Designing a nanobody against a DUF4926 domain protein

The target is a DUF4926 domain-containing protein from Bacteroidota. Its site is a largely hydrophobic surface of strands and adjoining loops, with several acidic side chains. All structures and outcomes here are computed predictions, so experiments might show something different.

Target sequence: MQELQEPFDVLVNGVVYAVFPEEDNVYTIFKAGAEFGKIEKDTGNVWLKLHPETETPMFDNDAEVDAIGQAIINYVPEEDDEDDEDFE

Starting nanobody: QVQLVESGGGLVQPGGSLRLSCAASGFLGGIFAMAWFRQAPGKEREGVSWLYIRFGLPTYVDSVKDRFTISRHNANNTVYLQMNMLKPEDTAIYYCAAMKYAWDYKTRGFEEYWGQGTQVTVSS

A model of the two together, with the target as the first chain:
């Protein structure tokens, strides 16, 4: 059983996307709270959106998918040993 | 459990201003956004403004853009909605919401926590 990775958000061109890491370089993406779909980083460092039924790559040109993927690569998790959000 | 308490509602004339507050308490870890929604009589509840915590990024629906400002002060766990140039169509119950991620091996989504609402009435 693979451990679940913590979701995070990224900001791309003024739009916030929620990112839920999956297995094998696959990520479930929400755009502004609505499900966008799954994207995958392939072995060629190309980001592809997956077909919603088959989960196989769709090879449409999609600058939005590329930008989300680049933001995921650039994401730096905060190192928290405790749940110390400033909402007390 | 997250508790949200709104305040600052009231009656104002068209063109007036109000500032709503939403005080958050309880277990606040994992909140990624705070938002204001409103529900006018006979209408569905609609989003008004939201603030993504990590980025400090405010977002607004078009009908309130340039008139409403959402802001937050980390020290007191409070989110504000400054409402200027109010119109009768802004009349509604305004609700504060907080949003956390919800995930497990099968689920990807969000949990919403809600305040009780505060009435805003814009009338001559």
């Amino acid at each position: 059983m693979q451990e679940l990775q913590e979701p995070f958000d990224v900001l791309v061109n003024g739009v916030v996307y929620a990112v839920f890491p999956e297995e094998d370089n696959v990520y479930t993406i929400f755009k502004a709270g609505a499900e966008f779909g799954k994207i995958e980083k392939d072995t060629g460092n190309v980001w592809l959106k997956l077909h919603p039924e088959t989960e196989t790559p769709m090879f449409d040109n999609d600058a939005e998918v590329d930008a989300i993927g680049q933001a995921i690569i650039n994401y730096v998790p905060e190192e928290d040993d405790e749940d110390d959000e400033d909402f007390e | 459990q997250v508790q949200l308490v709104e305040s600052g509602g009231g009656l104002v004339q068209p063109g007036g201003s109000l500032r709503l507050s939403c005080a958050a308490s309880g277990f606040l870890g994992g909140i990624f956004a705070m938002a204001w929604f409103r529900q006018a009589p006979g209408k569905e509840r609609e989003g008004v403004s939201w603030l993504y915590i990590r980025f400090g990024l405010p977002t607004y629906v078009d009908s309130v853009k340039d008139r409403f400002t959402i802001s937050r002060h980390n020290a007191n766990n409070t989110v504000y909605l400054q409402m200027n140039m109010l119109k009768p169509e802004d009349t509604a119950i305004y609700y504060c919401a907080a949003m956390k991620y919800a995930w497990d091996y099968k689920t990807r989504g969000f949990e919403e926590y809600w305040g009780q609402g505060t009435q805003v009435t814009v009338s001559s």

Numbering is sequential along each chain, not by an antibody scheme. Each candidate edits the current lead, the best nanobody so far.

1. Leu57 to Met in CDR2 comes with Tyr105 to Arg in CDR3. Leu57 grazes target Leu11, Gly14 and Val16, while Tyr105 rests on target Leu4. Is this candidate predicted to be a poorer binder than the start? Yes, a poorer one. No reliable pose emerges. A charge beside Leu4 may be unwelcome, but either edit could be responsible.

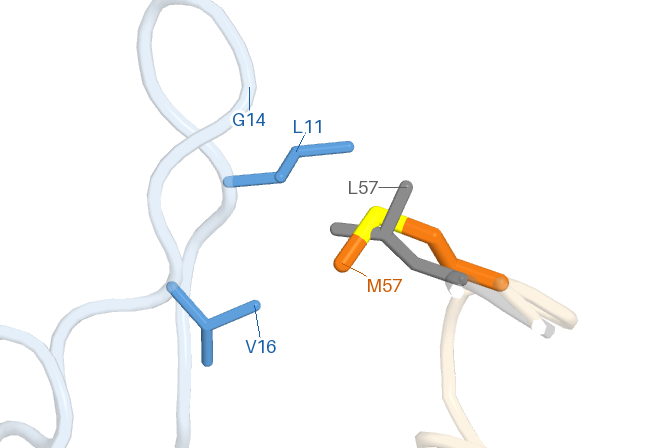
Leu57 to Met, with the old side chain gray, the new one orange, and target Leu11, Gly14 and Val16 blue. The close-ups each come from a single predicted structure, whose polar contacts are dashed; the discussion ignores those that don't recur across predictions.

2. Phe110 to Tyr alters a CDR3 ring lying against target Ala18, Phe20, Phe30 and Gly33. In which direction does it push predicted binding? Sharply downward. The nanobody cannot be placed confidently, perhaps because this nonpolar patch offers the added hydroxyl no partner.

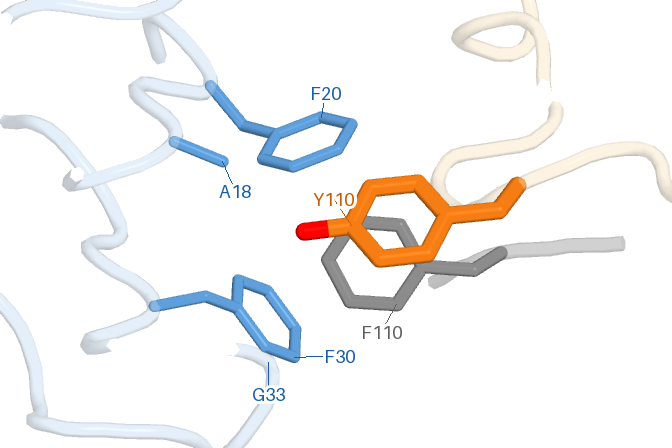
Phe110 to Tyr beside target Ala18, Phe20, Phe30 and Gly33.

3. Leu28 to Trp enlarges a CDR1 residue touching Phe87 in the target's acidic tail. Is the modelled binding stronger or weaker than the current lead's? Weaker. The pose is uncertain, so crowding by the indole is only a guess.

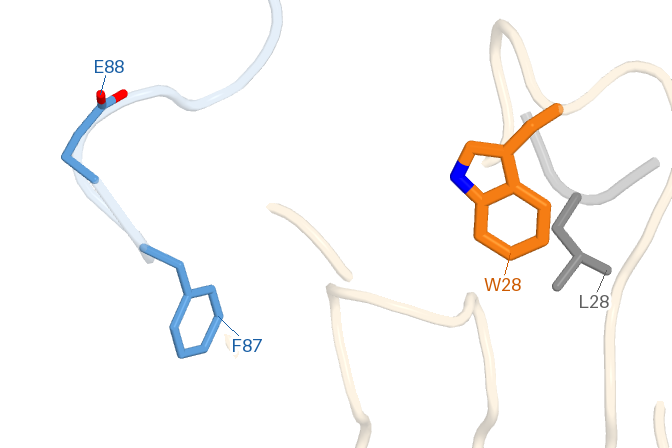
Leu28 to Trp near target Phe87 and Glu88.

4. Tyr105 to Phe removes the hydroxyl from the ring on target Leu4. Would this candidate be expected to lose grip? No, its grip stays about the same, and the edit is not kept. The ring now only brushes Leu4, suggesting that neither the hydroxyl nor close packing matters much here.

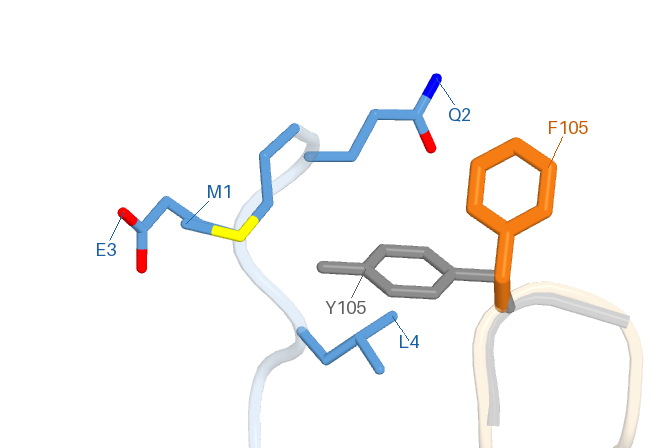
Tyr105 to Phe beside target Met1 through Leu4.

5. Leu57 to Trp replaces the side chain that skims target Leu11, Gly14 and Val16. How does it fare in the prediction? Far worse than the current lead. It finds no dependable pose; this edge of the site may lack room for an indole.

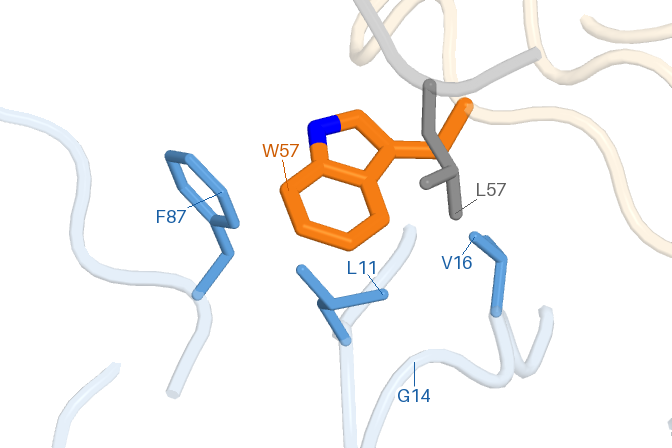
Leu57 to Trp with target Leu11, Gly14, Val16 and Phe87.

6. Glu112 to Thr removes a CDR3 charge with no lasting target contact. Is this a poorer binder in the model? No, a roughly equivalent one, and the current lead stays. Threonine makes no lasting contact either, which likely explains the indifference.

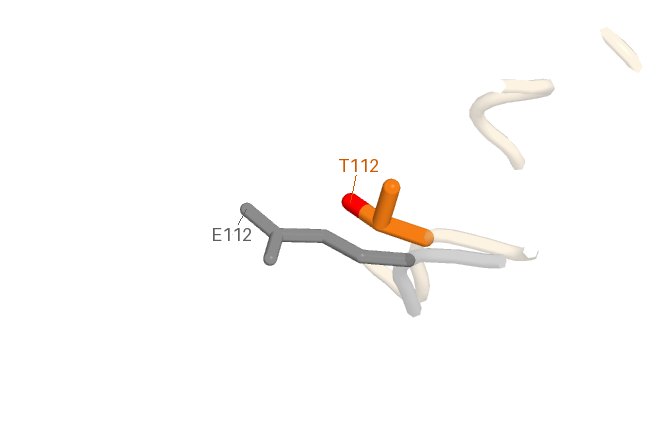
Glu112 to Thr, with no target residue near enough to draw.

7. Gly30 to His in CDR1 accompanies Phe110 to Thr. Gly30 has no regular partner, whereas Phe110 covers the patch around target Phe20 and Phe30. Which way does computed binding move? Downward. His30 packs against and hydrogen-bonds to target Glu6, and binder Arg54 reaches target Glu78. However, Thr110 leaves the patch, and binder Trp103 and Tyr105 lose target Leu4. The lost hydrophobic packing probably outweighs the gains.

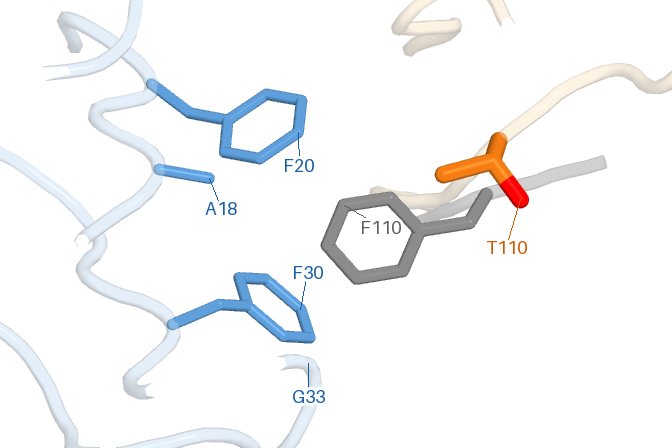
Phe110 to Thr with target Ala18, Phe20, Phe30 and Gly33.

8. Leu57 to Pro is paired with Tyr101 to Leu. Leu57 lightly touches the site's edge, and Tyr101 in CDR3 lies across target Pro7, Phe8, Ala18 and Phe20. Is predicted binding stronger or weaker? Much weaker, with no settled pose. Proline may distort CDR2, or leucine may fill the ring's space poorly.

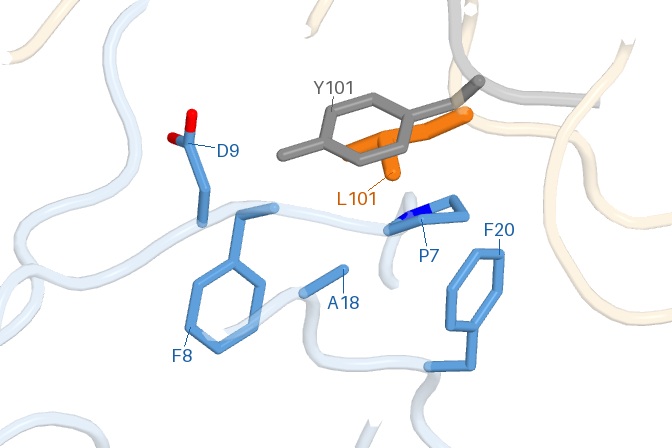
Tyr101 to Leu among target Pro7, Phe8, Asp9, Ala18 and Phe20.

9. Arg54 to Glu reverses a CDR2 charge. The arginine forms a salt bridge with target Asp9, hydrogen-bonds to its backbone and leans on target Tyr75. Would the modelled grip loosen? Yes, greatly. The placement becomes unreliable, plausibly because attraction to Asp9 turns into repulsion.

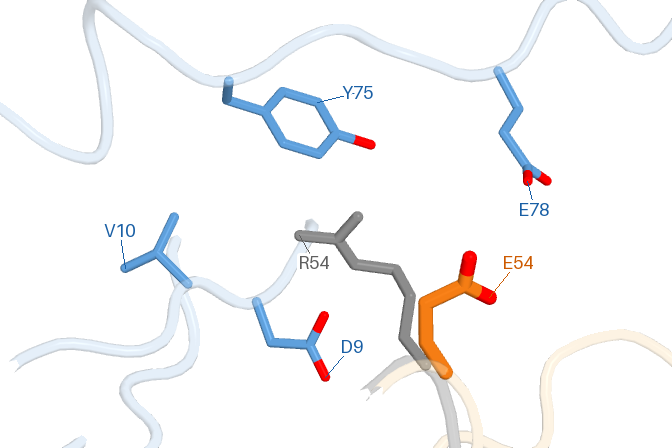
Arg54 to Glu, laid onto the earlier design's pose, near target Asp9, Val10, Tyr75 and Glu78.

10. Tyr105 to Gly strips the ring from target Leu4, while Phe110 to Tyr changes the one against target Phe20 and Phe30. How is this pair predicted to fare? Worse, and without a trustworthy pose. The hydroxyl at 110 is again suspect, though why the pair suffers less than that edit alone is unexplained.

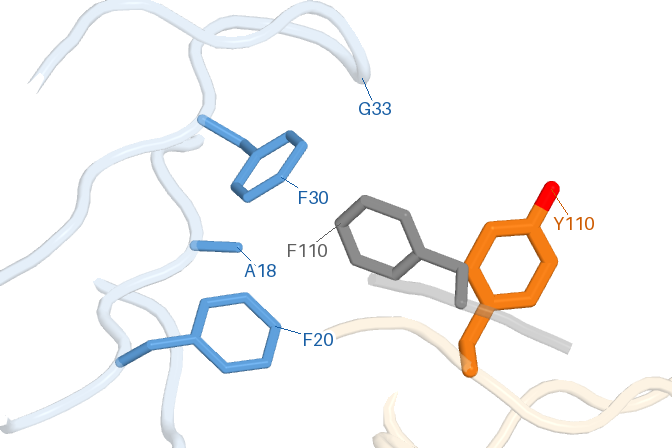
Phe110 to Tyr facing target Ala18, Phe20, Phe30 and Gly33.

11. Tyr52 to Met replaces a CDR2 ring resting on target Val16. Is the candidate computed to be a poorer binder? Yes, poorer. Its pose is unresolved; a flexible chain may not reproduce the ring's flat packing surface.

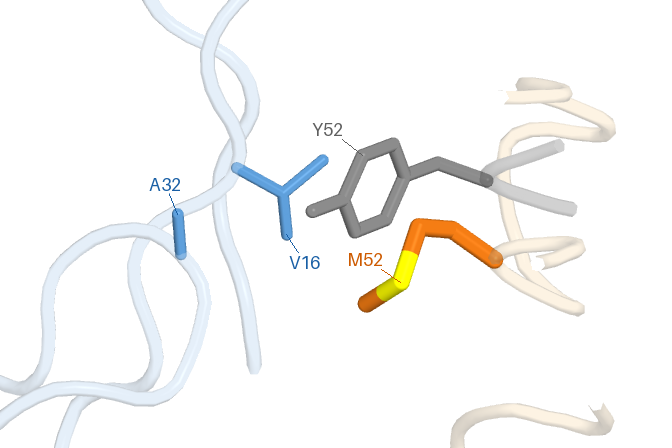
Tyr52 to Met beside target Val16 and Ala32.

12. Leu28 to Asp changes a contact with target Phe87, and Tyr101 to Asp one with target Pro7, Phe8, Ala18 and Phe20. Where do they push predicted binding? Steeply downward. No convincing complex forms. Both trade hydrophobic surface for negative charge near an acidic target, so either could contribute.

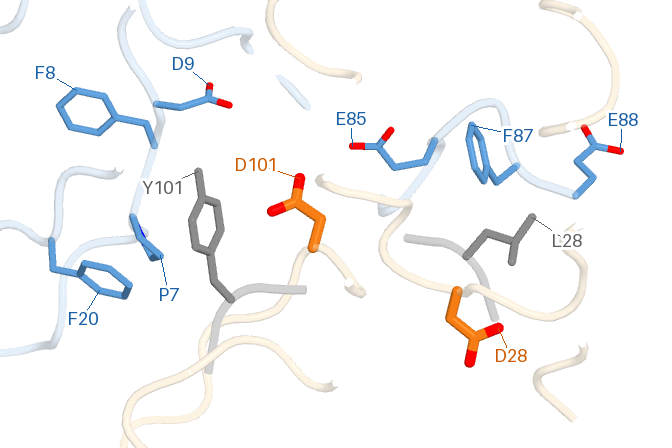
Tyr101 to Asp and Leu28 to Asp, laid onto the earlier design's pose, with target residues including Pro7, Asp9, Phe20 and Phe87.

13. Tyr52 to Phe and Tyr101 to Trp change the rings on target Val16 and around target Pro7 and Phe20, respectively. Is the expected binding stronger or weaker? Weaker, with the pose in doubt. Aromatic character alone seems insufficient: the lost hydroxyl at 52 or the added bulk at 101 could matter.

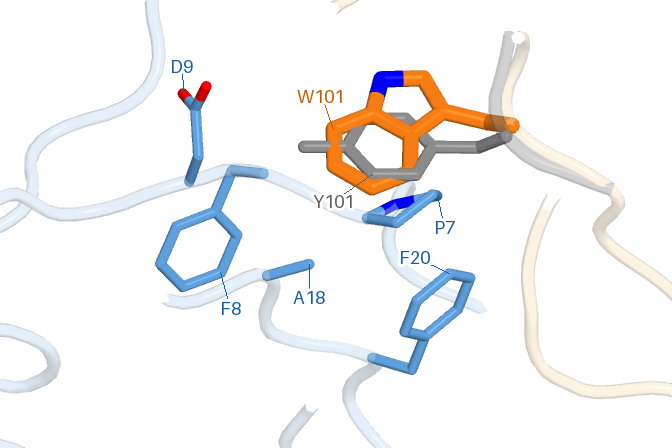
Tyr101 to Trp with target Pro7, Phe8, Asp9, Ala18 and Phe20.

14. Arg108 to Asn shortens a CDR3 residue that lies on target Phe20 and forms a salt bridge with target Glu22. Would the nanobody lose grip? Yes, its predicted grip loosens. No firm pose is found, and short, neutral asparagine probably replaces neither interaction.

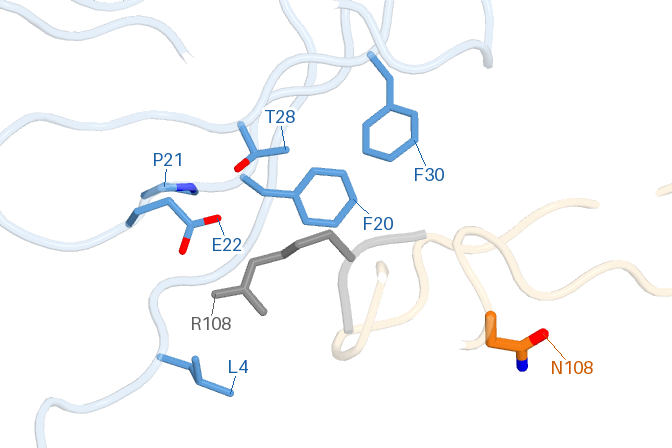
Arg108 to Asn, laid onto the earlier design's pose, near target Phe20, Pro21, Glu22 and Phe30.

15. Thr107 to Ile makes a CDR3 residue with no persistent target contact more hydrophobic. How does it fare in the model? Better, and it becomes the current lead. Ile107 also stays off the target, but binder Phe32 now meets target Asp9, Val16 and Ala18, while binder Trp103 loses target Leu4. The effect may be indirect, through the way the loops settle.

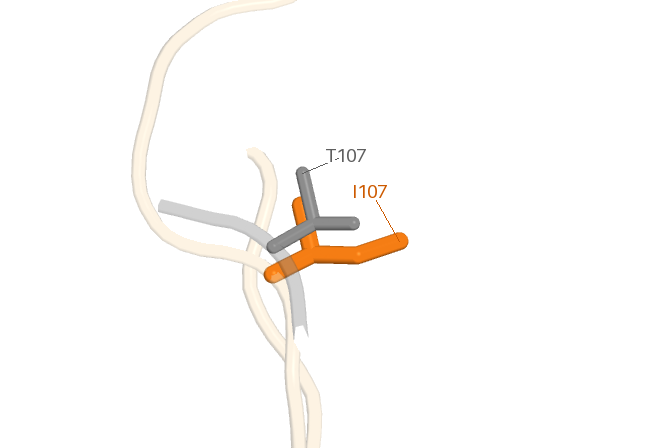
Thr107 to Ile, with no target residue within drawing range.

16. Tyr101 to Phe comes with Asp104 to Ser. In the current lead, Tyr101 touches target Pro7, Ala18 and Phe20, and Asp104 has no stable contact. Is this a poorer predicted binder? No, a better one, and both edits are kept. Phe101 adds target Phe8 and Asp9 to those contacts, Ser104 grazes target Leu4, and binder Trp103 regains Leu4, although binder Arg72 loses target Phe87. Closer ring packing or less negative charge could explain the gain.

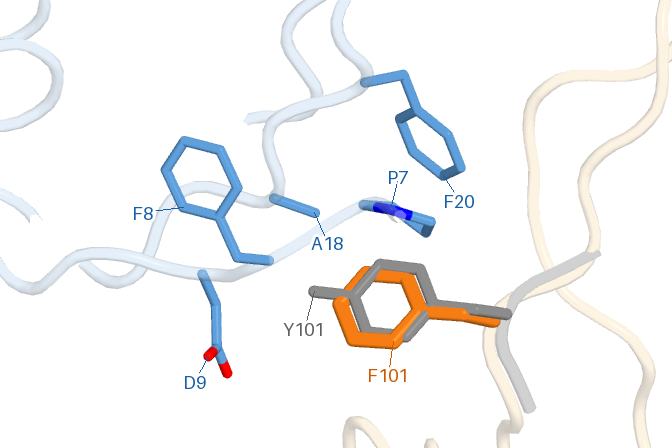
Tyr101 to Phe against target Pro7, Phe8, Asp9, Ala18 and Phe20.

17. Gly30 to Asp adds a charge at a CDR1 position that does not consistently touch the target. In which direction does modelled binding go? Upward, so the edit joins the current lead. Asp30 has no consistent partner either, and the contacts do not explain the improvement.

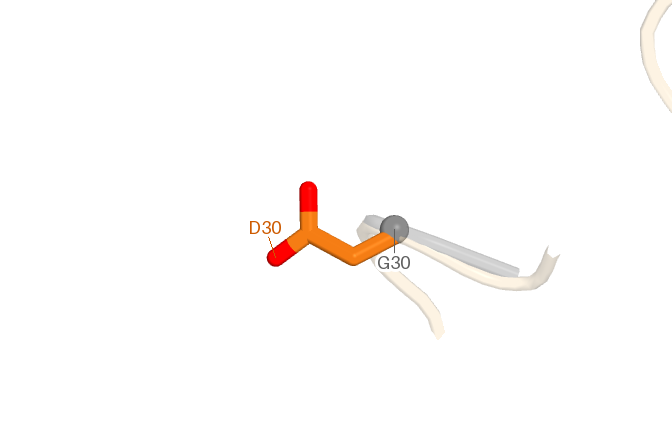
Gly30 to Asp, with no target residue close enough to show.

18. Tyr52 to Glu replaces a ring now touching target Val16 and Ala32, and Ser104 to Gly removes a side chain brushing target Leu4. Is computed binding stronger or weaker? Far weaker, with no credible pose. A carboxylate against nonpolar residues is a likely cause, though glycine may also loosen CDR3.

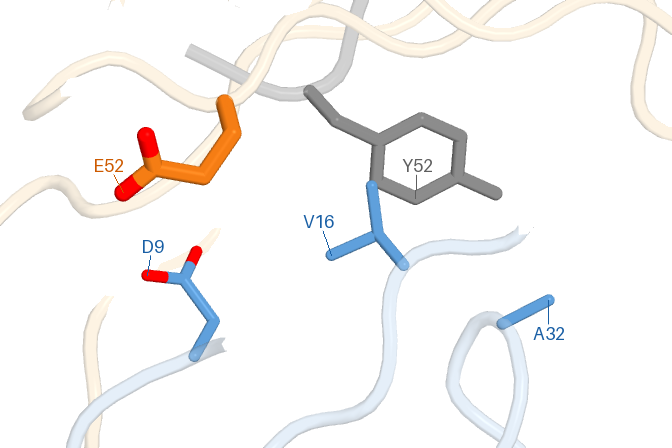
Tyr52 to Glu near target Asp9, Val16 and Ala32.

19. Tyr52 to Ile and Phe110 to Leu make two rings aliphatic. The first touches target Val16 and Ala32, the second target Ala18, Phe20, Phe30 and Gly33. Would the predicted grip slacken? Yes, severely. Ile52 loses Ala32, Leu110 loses Ala18, and binder Phe101 slips off target Asp9. The smaller side chains seem to cover too little surface, though their effects cannot be separated.

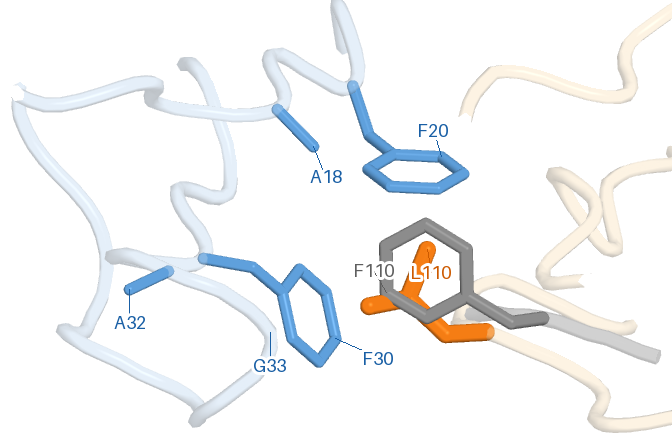
Phe110 to Leu with target Ala18, Phe20, Phe30, Ala32 and Gly33.

The best design is candidate 17, carrying Gly30 to Asp, Tyr101 to Phe, Asp104 to Ser and Thr107 to Ile. It is predicted to bind far better than the start, with moderate confidence in its interface.

Final nanobody: QVQLVESGGGLVQPGGSLRLSCAASGFLGDIFAMAWFRQAPGKEREGVSWLYIRFGLPTYVDSVKDRFTISRHNANNTVYLQMNMLKPEDTAIYYCAAMKFAWSYKIRGFEEYWGQGTQVTVSS

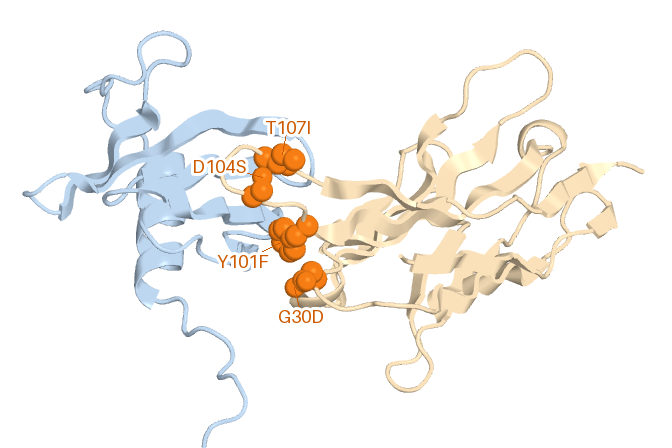
The final complex, with the target pale blue, the binder pale orange and side chains that differ from the start as orange spheres.

The predictions favor aromatic cover over the target's strands. Binder Phe110 sits on target Ala18, Phe20, Phe30 and Gly33, binder Phe101 on target Pro7, Asp9, Ala18 and Phe20, and binder Tyr52 on target Val16 and Ala32. The nanobody's Phe32, Phe55 and Trp103 extend this cover, although no edit tests them. The predictions also favor arginines at binder positions 54 and 108, paired with target Asp9 and Glu22.

Around this core, they favor the binder's Ile107 and Asp30, and Ser104 alongside Phe101, while tolerating Phe105 or Thr112. The starting contacts with the target's tail are absent from the final interface. The modelled results argue against tryptophan at binder positions 28 and 57, a hydroxyl on ring 110 and an acid facing target Asp9. They also discourage giving up the rings at 52, 101 and 110, though for the last two that evidence comes only from paired edits.